Designing a minibinder against a Nocardioides DUF4878 protein

The target is a DUF4878 domain-containing protein from Nocardioides sp. Root140, and the sequence shown may be just one domain of it. Its site combines helix, loop and strand residues, with nonpolar patches beside charged side chains. All structures and binding changes described here come from computer predictions, not from measurements.

Target sequence: MGVVNRLRTMVTACAATVVLAGCGSSTGGDEVADEPTPTTSASSVDQVDEVTAAEQFLTLWARPNLSYAEWWAALRPLLNAAGRQAYSDTDPAVVPALRITGELEVEKSPVETYGRVRVPTDQGVFVVQLQRPSAQDRWLVTRLWFPGDTPPEL

Starting binder, 69 residues: MEEEFREFRRLFRELMRELARGEFDPEKFGRWMELARELSRAGLSPEVMIQLRKNVWLVRRAVRRYLAR

Co-folded model of the target and the binder:
Amino acid sequence: MGVVNRLRTMVTACAATVVLAGCGSSTGGDEVADEPTPTTSASSVDQVDEVTAAEQFLTLWARPNLSYAEWWAALRPLLNAAGRQAYSDTDPAVVPALRITGELEVEKSPVETYGRVRVPTDQGVFVVQLQRPSAQDRWLVTRLWFPGDTPPEL
Amino acid sequence: MEEEFREFRRLFRELMRELARGEFDPEKFGRWMELARELSRAGLSPEVMIQLRKNVWLVRRAVRRYLAR
Repeated sequence: MGVVNRLRTMVTACAATVVLAGCGSSTGGDEVADEPTPTTSASSVDQVDEVTAAEQFLTLWARPNLSYAEWWAALRPLLNAAGRQAYSDTDPAVVPALRITGELEVEKSPVETYGRVRVPTDQGVFVVQLQRPSAQDRWLVTRLWFPGDTPPEL
Repeated sequence: MEEEFREFRRLFRELMRELARGEFDPEKFGRWMELARELSRAGLSPEVMIQLRKNVWLVRRAVRRYLAR
């Protein structure tokens, strides 16, 4: 009964109008316009190894000057569902800035679908935990272990 | 346990706001840490446990910085 919904979101799509006056094209000589350079739409992080994935995540994590929306938009694609649920309630302003101070070290893992990367920083050593469904899938962060945490042994 | 976790998050926000202003309430911190330990023992969902660990690290870091001043 009664669908009572009157919420109208007026997102005015700005017509980004590039209007060529119709038949006016016959005025200009018909030069072949250079085709626009195709945007590299295939730029993807699918092929990054776990070290690169861990570095990207921690670098984007520790940005206290961003709005939540900007901060979360950058982090959410790097997290799996559990990580998204665990970290979405984080005010970036309380997360300290940090600097990576040494080489990242991969911890030995018994399976190719699970990884841990130790990241030395000026705030201590973080351990970034990552998972992927198969060896052919991209790494997603599942958990961040903070300095002083004791991650369970692998 | 939802009530305890809600209280844990409320006290977290209070402690962090106070510490950001250069204020520290050691009794409130002690009660908050005890609540964190109780929640940790309760066997809550993994996502709640991860939030617990995050908030504990953030508060403890802020307390250490306060005490170092």

The binder has three helices and meets the target mainly through helix 3, from Glu47 to Arg61. From helix 1, Arg9 forms a salt bridge with target Asp89 and Met16 rests against target Val94. Below, target residues are always marked as such, and all others belong to the binder. Each design is made from and compared with the current lead, the best design up to that point, beginning with the starting binder.

1. What does Phe5Tyr do in helix 1? It is predicted to weaken binding. Neither ring makes lasting contact with the target, so the added hydroxyl finds no partner there. Gln51 gains a hydrogen bond to the backbone of target Ala86, which leaves the decline unexplained by the contacts. The starting binder remains the current lead.

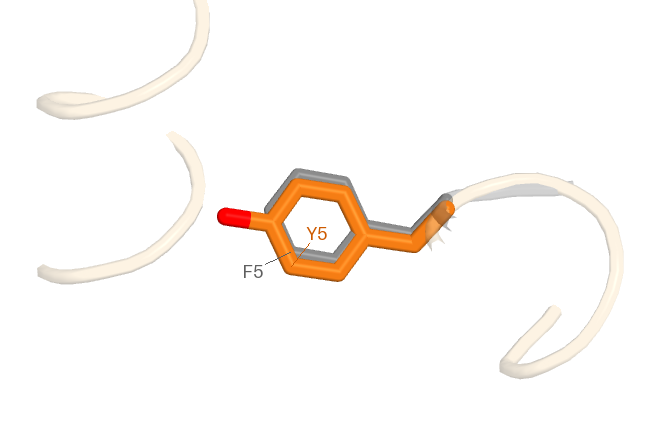
Phe5Tyr, with no target residue near enough to draw; close-ups show the old side chain in gray, the new one in orange and target residues in blue. The close-ups each come from a single predicted structure, whose polar contacts are dashed; the text follows the consensus of the predictions, so the two can differ.

2. How does Arg53Phe + Arg61His in helix 3 fare? This design is a better predicted binder and becomes the current lead, carrying both replacements forward. Arg53 formed a salt bridge with target Asp149 but sat close to the like charge of target Arg143. Phe53 only grazes that arginine, giving up the bridge and plausibly relieving repulsion. His61, like Arg61, lies against target Pro96 and hydrogen bonds to target Gln123. The binder repositions, and this comparison alone cannot divide the credit.

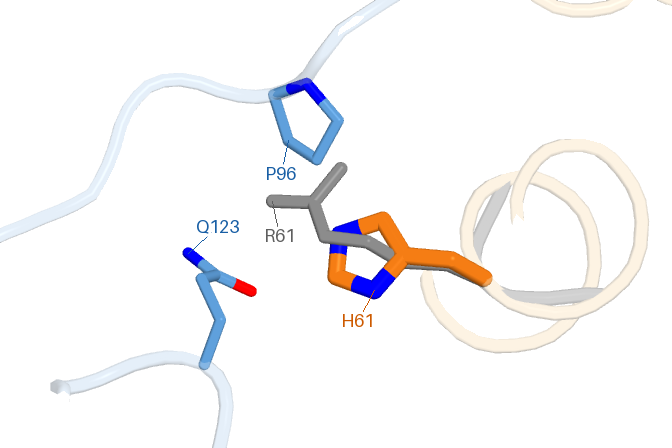
Arg61His beside target Pro96 and Gln123, with the old binder laid onto the new pose.

3. What follows from Phe12Tyr in helix 1? The design is predicted to bind much more weakly. Both rings just brush target Val94, while the binder shifts and Lys54 gains a salt bridge with target Asp89. A hydroxyl may be unwelcome beside a nonpolar valine, though the contacts do not account for so large a loss.

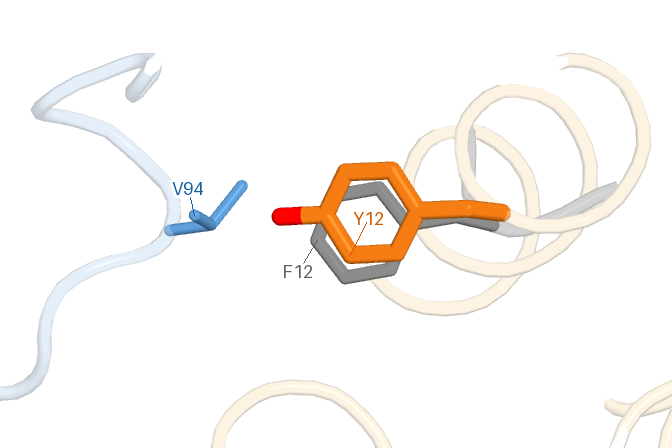
Phe12Tyr next to target Val94.

4. What happens with Leu67Gly, near the end of helix 3? It is predicted to be very damaging. Neither residue holds a contact with the target, yet the binder moves and Lys54 loses its packing against target Trp61. Glycine favors helices poorly, so it may loosen the helix that carries most of the interface.

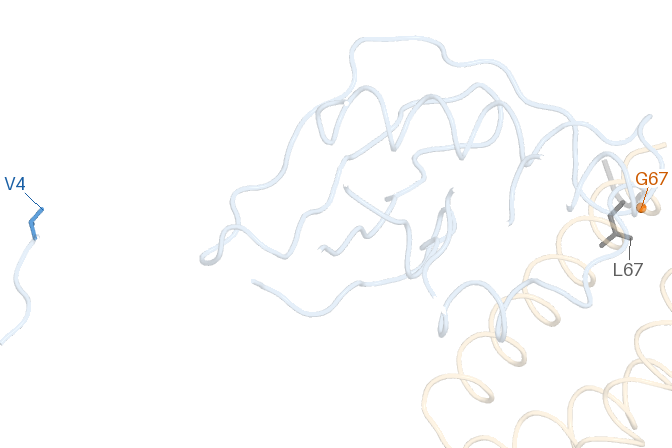
Leu67Gly with target Val4.

5. How does Ile50Glu + Phe53Tyr in helix 3 compare? It is expected to be a far weaker binder, and no reliable bound arrangement emerges. In the current lead, Ile50 nestles against target Ala86, Tyr87 and Arg143, while Phe53 skims that arginine. Covering a charged glutamate in this partly nonpolar spot could be costly despite the nearby positive charge, but the tyrosine may also contribute.

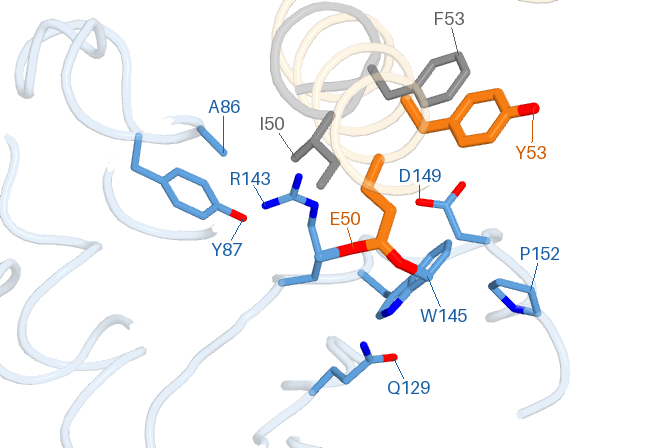
Ile50Glu + Phe53Tyr among target residues including Ala86, Tyr87, Arg143 and Asp149.

6. What is the effect of Arg9Leu + Phe53Tyr, in helices 1 and 3? The pair is predicted to weaken binding. Leu9 cannot keep the salt bridge to target Asp89 and only brushes it, while Tyr53 touches target Arg143 as lightly as Phe53 did. The binder shifts, and Gln51 gains a hydrogen bond to target Asp89. The lost charge pairing is a plausible cause, although neither replacement is tested alone.

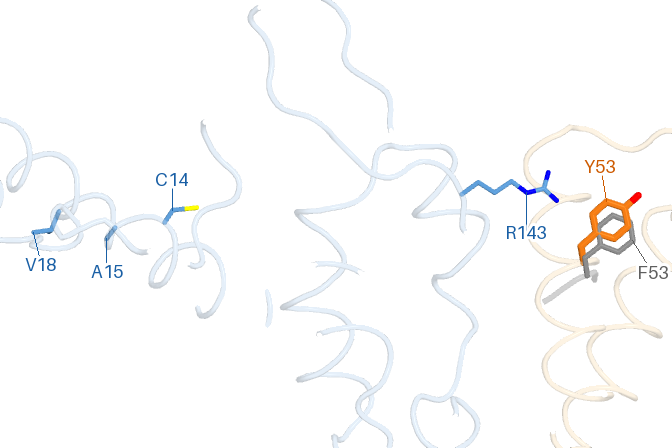
Phe53Tyr with target Cys14, Ala15, Val18 and Arg143.

7. What comes of Arg9Gly + Ile50Glu? The result is a much poorer predicted binder, with no dependable placement on the target. Glycine removes the side chain that paired with target Asp89, and glutamate puts a charge where Ile50 met target Ala86, Tyr87 and Arg143. Designs 5 and 7 share Ile50Glu and both lose a clear binding arrangement, which casts suspicion on it without isolating it.

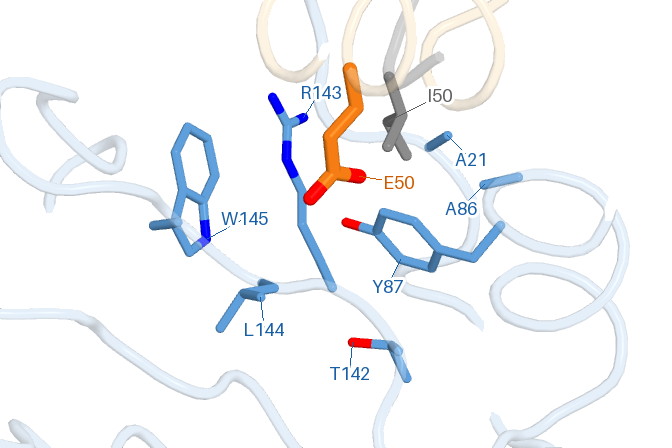
Ile50Glu near target Ala86, Tyr87 and Arg143, with the variant laid onto the earlier design's pose.

8. What does Arg60Tyr do in helix 3? It is predicted to weaken binding greatly. Arg60 had no persistent target partner, whereas Tyr60 lies against target Val11 and Ala15. The binder moves, and Met33 picks up target Cys14. These contacts with the target's N-terminal stretch lie outside the main site and may reflect a less favorable arrangement overall.

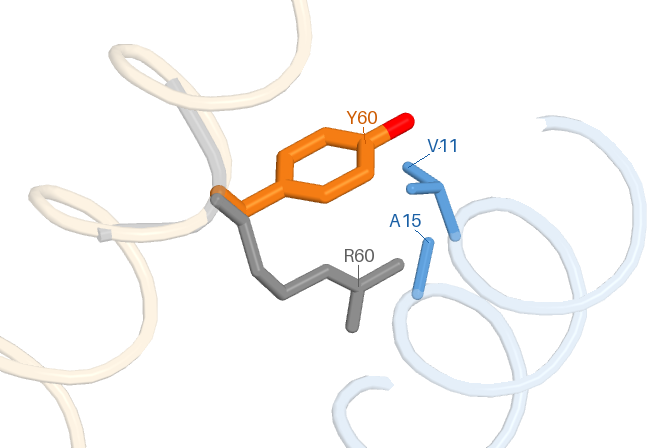
Arg60Tyr with target Val11 and Ala15, the old binder laid onto the new pose.

9. How does the binder respond to Trp57Leu in helix 3? It is predicted to bind far more weakly, and its position becomes uncertain. Trp57 spreads across target Pro96, Phe146 and Pro147 and hydrogen bonds to the backbone of that last residue. Leucine is also nonpolar, but it lacks both the broad ring and the NH donor that seem to suit this surface.

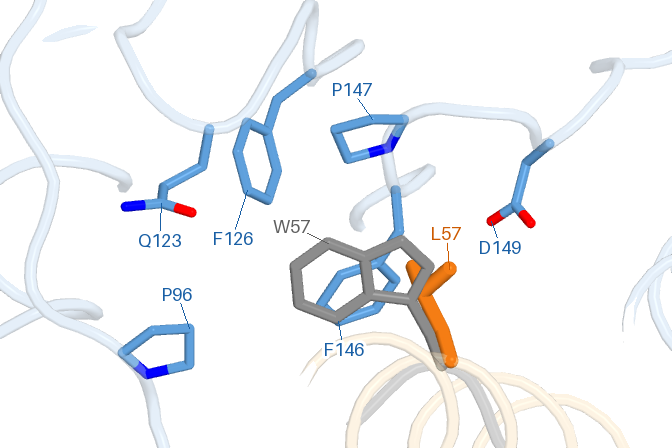
Trp57Leu near target Pro96, Phe126, Phe146 and Pro147, with the variant laid onto the earlier design's pose.

10. Where does Met33Val + His61Tyr leave the design? The combination is predicted to be strongly damaging. Position 33, in helix 2, has no regular target contact with either residue. Tyr61 still meets target Pro96 and Gln123 but loses the hydrogen bond to the latter, and in the altered arrangement Lys54 parts from target Trp61. The larger ring may fit poorly, or valine may unsettle helix 2.

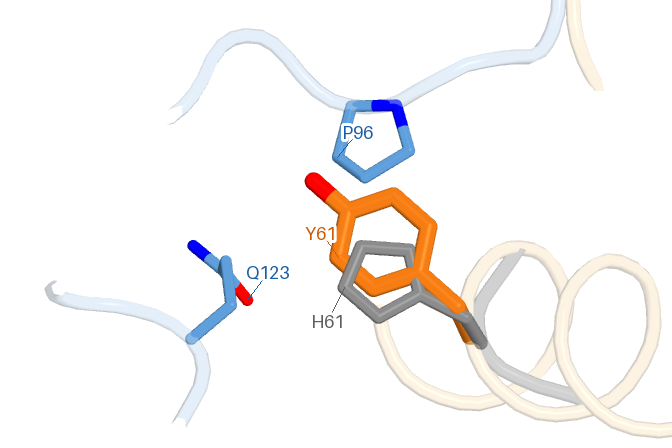
His61Tyr beside target Pro96 and Gln123, with the old binder laid onto the new pose.

11. What happens with Lys54Phe in helix 3? The design is expected to be a much weaker binder and cannot be placed with confidence. Lys54 runs along target Trp61, Tyr87, Thr90 and Phe146, and it hydrogen bonds to target Thr90 and the backbone of target Asp89. The aromatic surroundings might seem to invite phenylalanine, but a rigid ring cannot mimic a slender chain with a hydrogen-bonding tip, which probably explains the loss.

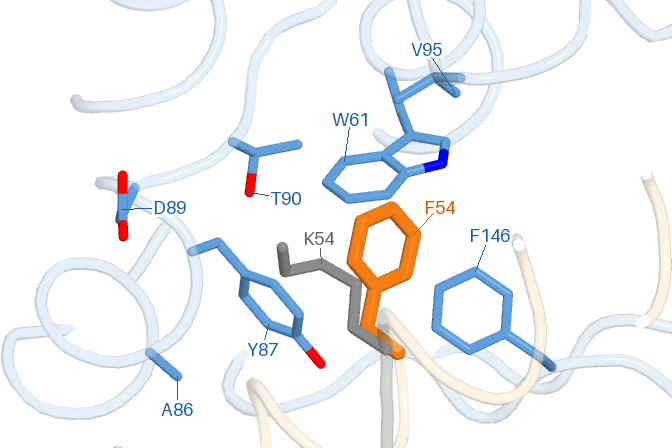
Lys54Phe among target Trp61, Tyr87, Asp89, Thr90 and Phe146, with the variant laid onto the earlier design's pose.

12. How does Glu38Arg + Phe53Ile fare? It is a poorer predicted binder. The charge reversal at position 38, in helix 2, neither makes nor breaks a lasting target contact. Ile53 grazes target Arg143, as Phe53 did, and also target Asp149, while the binder settles differently. These light contacts offer no clear explanation.

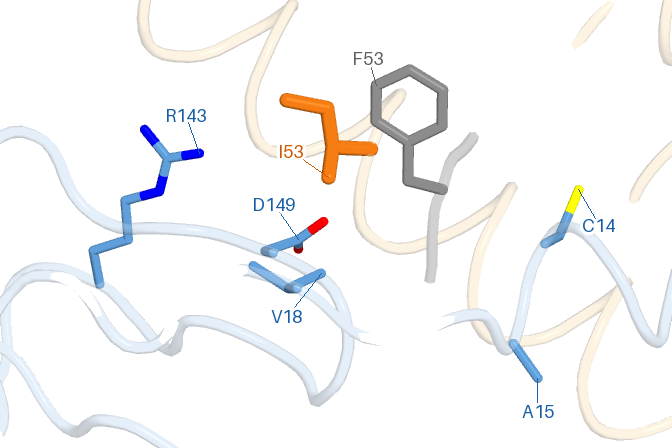
Phe53Ile with target Cys14, Ala15, Val18, Arg143 and Asp149.

13. What is the effect of Trp57Phe? It is predicted to be highly damaging. Phe57 keeps contact with target Pro96, Phe146 and Pro147 and adds target Phe126, and as the binder shifts, Phe53 reaches target Trp145. However, the hydrogen bond to the backbone of target Pro147 disappears. Together with design 9, this suggests that nonpolar contact alone cannot stand in for tryptophan's size and NH group.

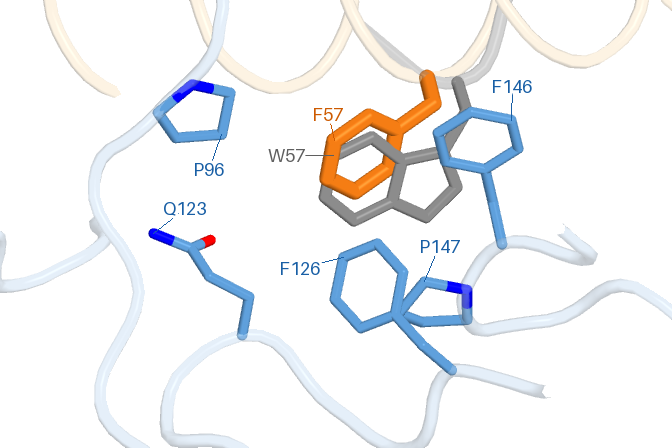
Trp57Phe with target Pro96, Gln123, Phe126, Phe146 and Pro147.

14. What follows from Phe29Ala + Phe53Ile? This design is predicted to bind more weakly. Phe29, in helix 2, had no stable target contact, and Ala29 only skims target Met10 in the repositioned complex. Ile53 again brushes target Arg143 and Asp149. Its presence in design 12 too hints that phenylalanine suits position 53 better, but removing the ring at position 29 could also disturb the binder's own packing.

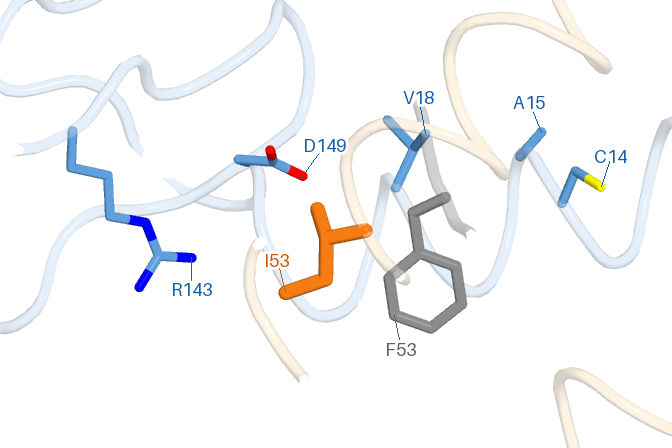
Phe53Ile near target Arg143 and Asp149, with target Cys14, Ala15 and Val18 also drawn.

15. What does Leu58Tyr + Arg60Glu do in helix 3? It is predicted to weaken binding sharply, leaving no trustworthy model of the complex. Leu58 made a nonpolar contact with target Val94, where a bulkier, more polar tyrosine may not fit. Arg60 had no lasting partner on the target, but changing it alone was costly in design 8, so either replacement could be responsible.

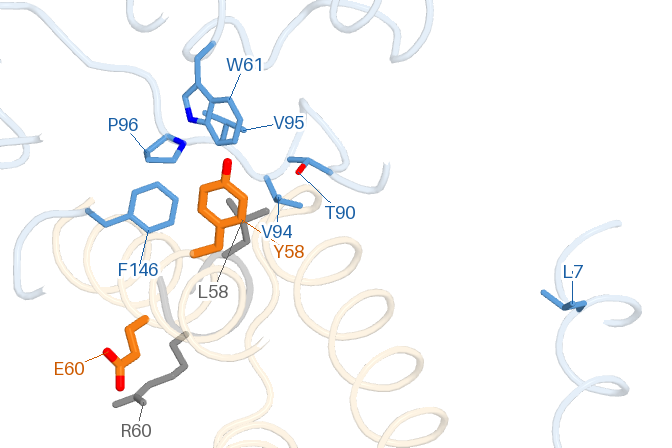
Leu58Tyr + Arg60Glu with target residues including Trp61, Thr90, Val94 and Pro96.

16. How does Arg60His + Arg64Glu in helix 3 compare? It is a far poorer predicted binder. Neither arginine held on to the target, and Glu64 does not either. His60 now rests against target Val11, and the binder shifts so that Phe53 sits more firmly on target Arg143. As in design 8, a ring at position 60 meets the N-terminal stretch without a net benefit. The reduced positive charge may matter, but the contacts do not settle the cause.

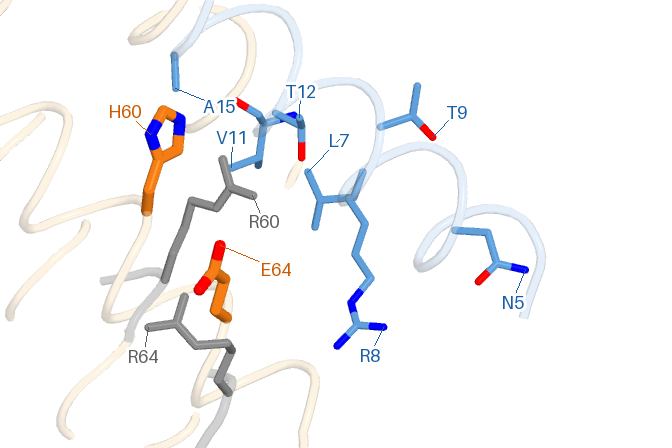
Arg60His + Arg64Glu with target residues including Leu7, Arg8, Val11 and Ala15.

17. What happens when His61Arg restores the starting residue? The design is predicted to bind much more weakly. Arg61 keeps both the contact with target Pro96 and the hydrogen bond to target Gln123, although the binder moves. This isolates one replacement from design 2 and shows that histidine is favored when Phe53 is present. Its compact ring may hold these contacts with less freedom of motion than a long arginine, but the contacts themselves do not reveal why.

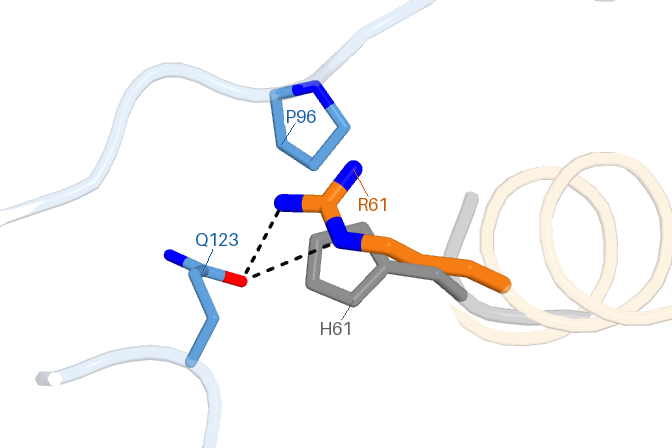
His61Arg beside target Pro96 and Gln123.

18. What comes of Trp57Lys? It is expected to be a far weaker binder, with no well-defined position on the target. Lysine can donate hydrogen bonds, but it brings a charge and no flat ring to the surface formed by target Pro96, Phe146 and Pro147. The leucine, phenylalanine and lysine results together suggest that this spot needs a broad ring and a donor in the same side chain.

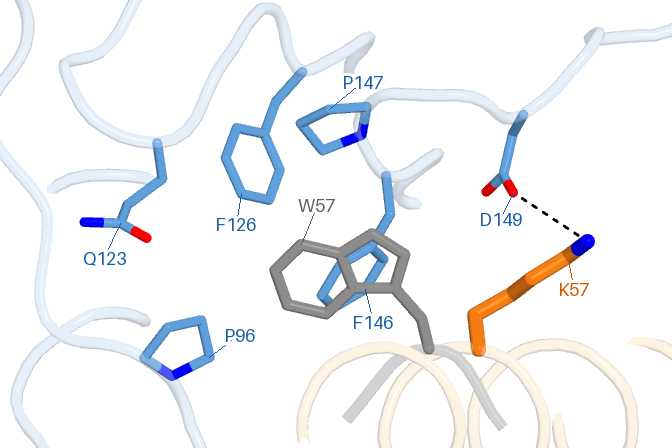
Trp57Lys near target Pro96, Phe126, Phe146 and Pro147, with the variant laid onto the earlier design's pose.

19. What does Gln51Asn do in helix 3? It is predicted to strengthen binding, and this design becomes the current lead. Gln51 only brushed target Ala86 and Asp89, whereas the shorter Asn51 hydrogen bonds to the backbone of target Ala86. The binder adjusts, and Glu47 gains contact with that same alanine. Gln51 made a similar bond in design 1 without a net gain, so the benefit may come from the shorter amide's fit as much as from the bond itself.

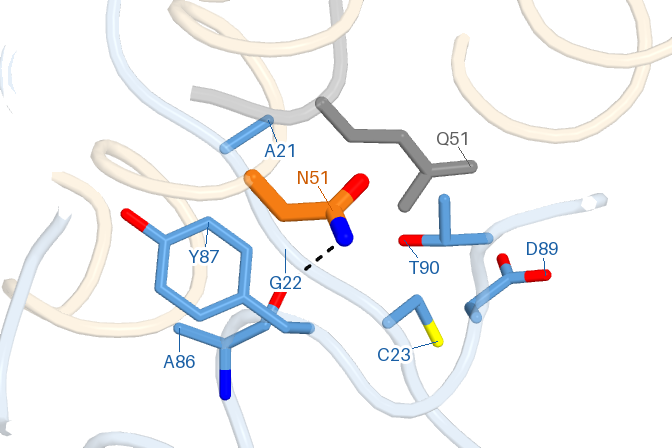
Gln51Asn with target residues including Ala86, Tyr87, Asp89 and Thr90.

Design 19 is the best overall. It carries Gln51Asn + Arg53Phe + Arg61His and is predicted to bind far more tightly than the starting binder, with a confidently modelled interface.

Final binder: MEEEFREFRRLFRELMRELARGEFDPEKFGRWMELARELSRAGLSPEVMINLFKNVWLVRHAVRRYLAR

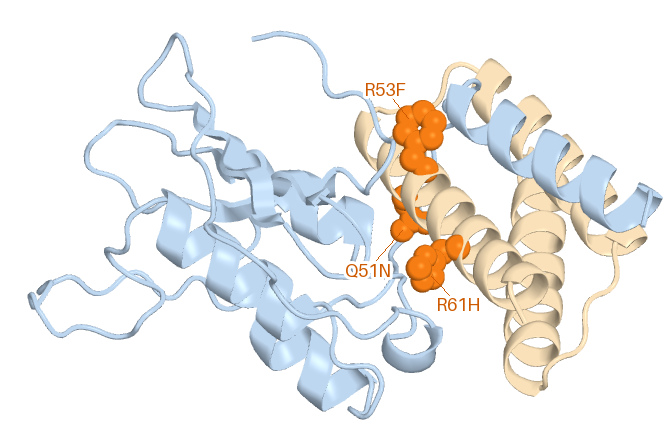
The whole final complex, with the target in pale blue, the binder in pale orange and side chains that differ from the start as orange spheres.

For this target, the predictions favor an interface carried by helix 3. Position 57 calls for tryptophan, covering target Pro96, Phe146 and Pro147 while bonding to the backbone. Position 54 suits lysine, whose chain lies among aromatic residues and whose tip reaches target Thr90 and the backbone of target Asp89. Compact polar side chains are favored on either side: asparagine at 51 for the backbone of target Ala86, and histidine at 61 for target Pro96 and Gln123.

The best design also keeps Glu47 against target Ala82, Gln85 and Ala86, and Ile50 against target Ala86, Tyr87 and Arg143. Nonpolar Phe12, Met16 and Leu58 gather around target Val94. An uncharged phenylalanine at 53, near target Arg143, and arginine at 9 are reasonable choices, though neither is tested in isolation.

The predictions argue against other residues in place of Trp57, phenylalanine at 54, tyrosine at 5, 12 or 60, arginine at 61 alongside Phe53, and glycine at 67. Glutamate at 50 and tyrosine at 58 or 61 are suspect on the evidence of paired replacements. Extra contacts with the target's N-terminal stretch bring no predicted net gain, and even residues that make no target contact can be costly to change.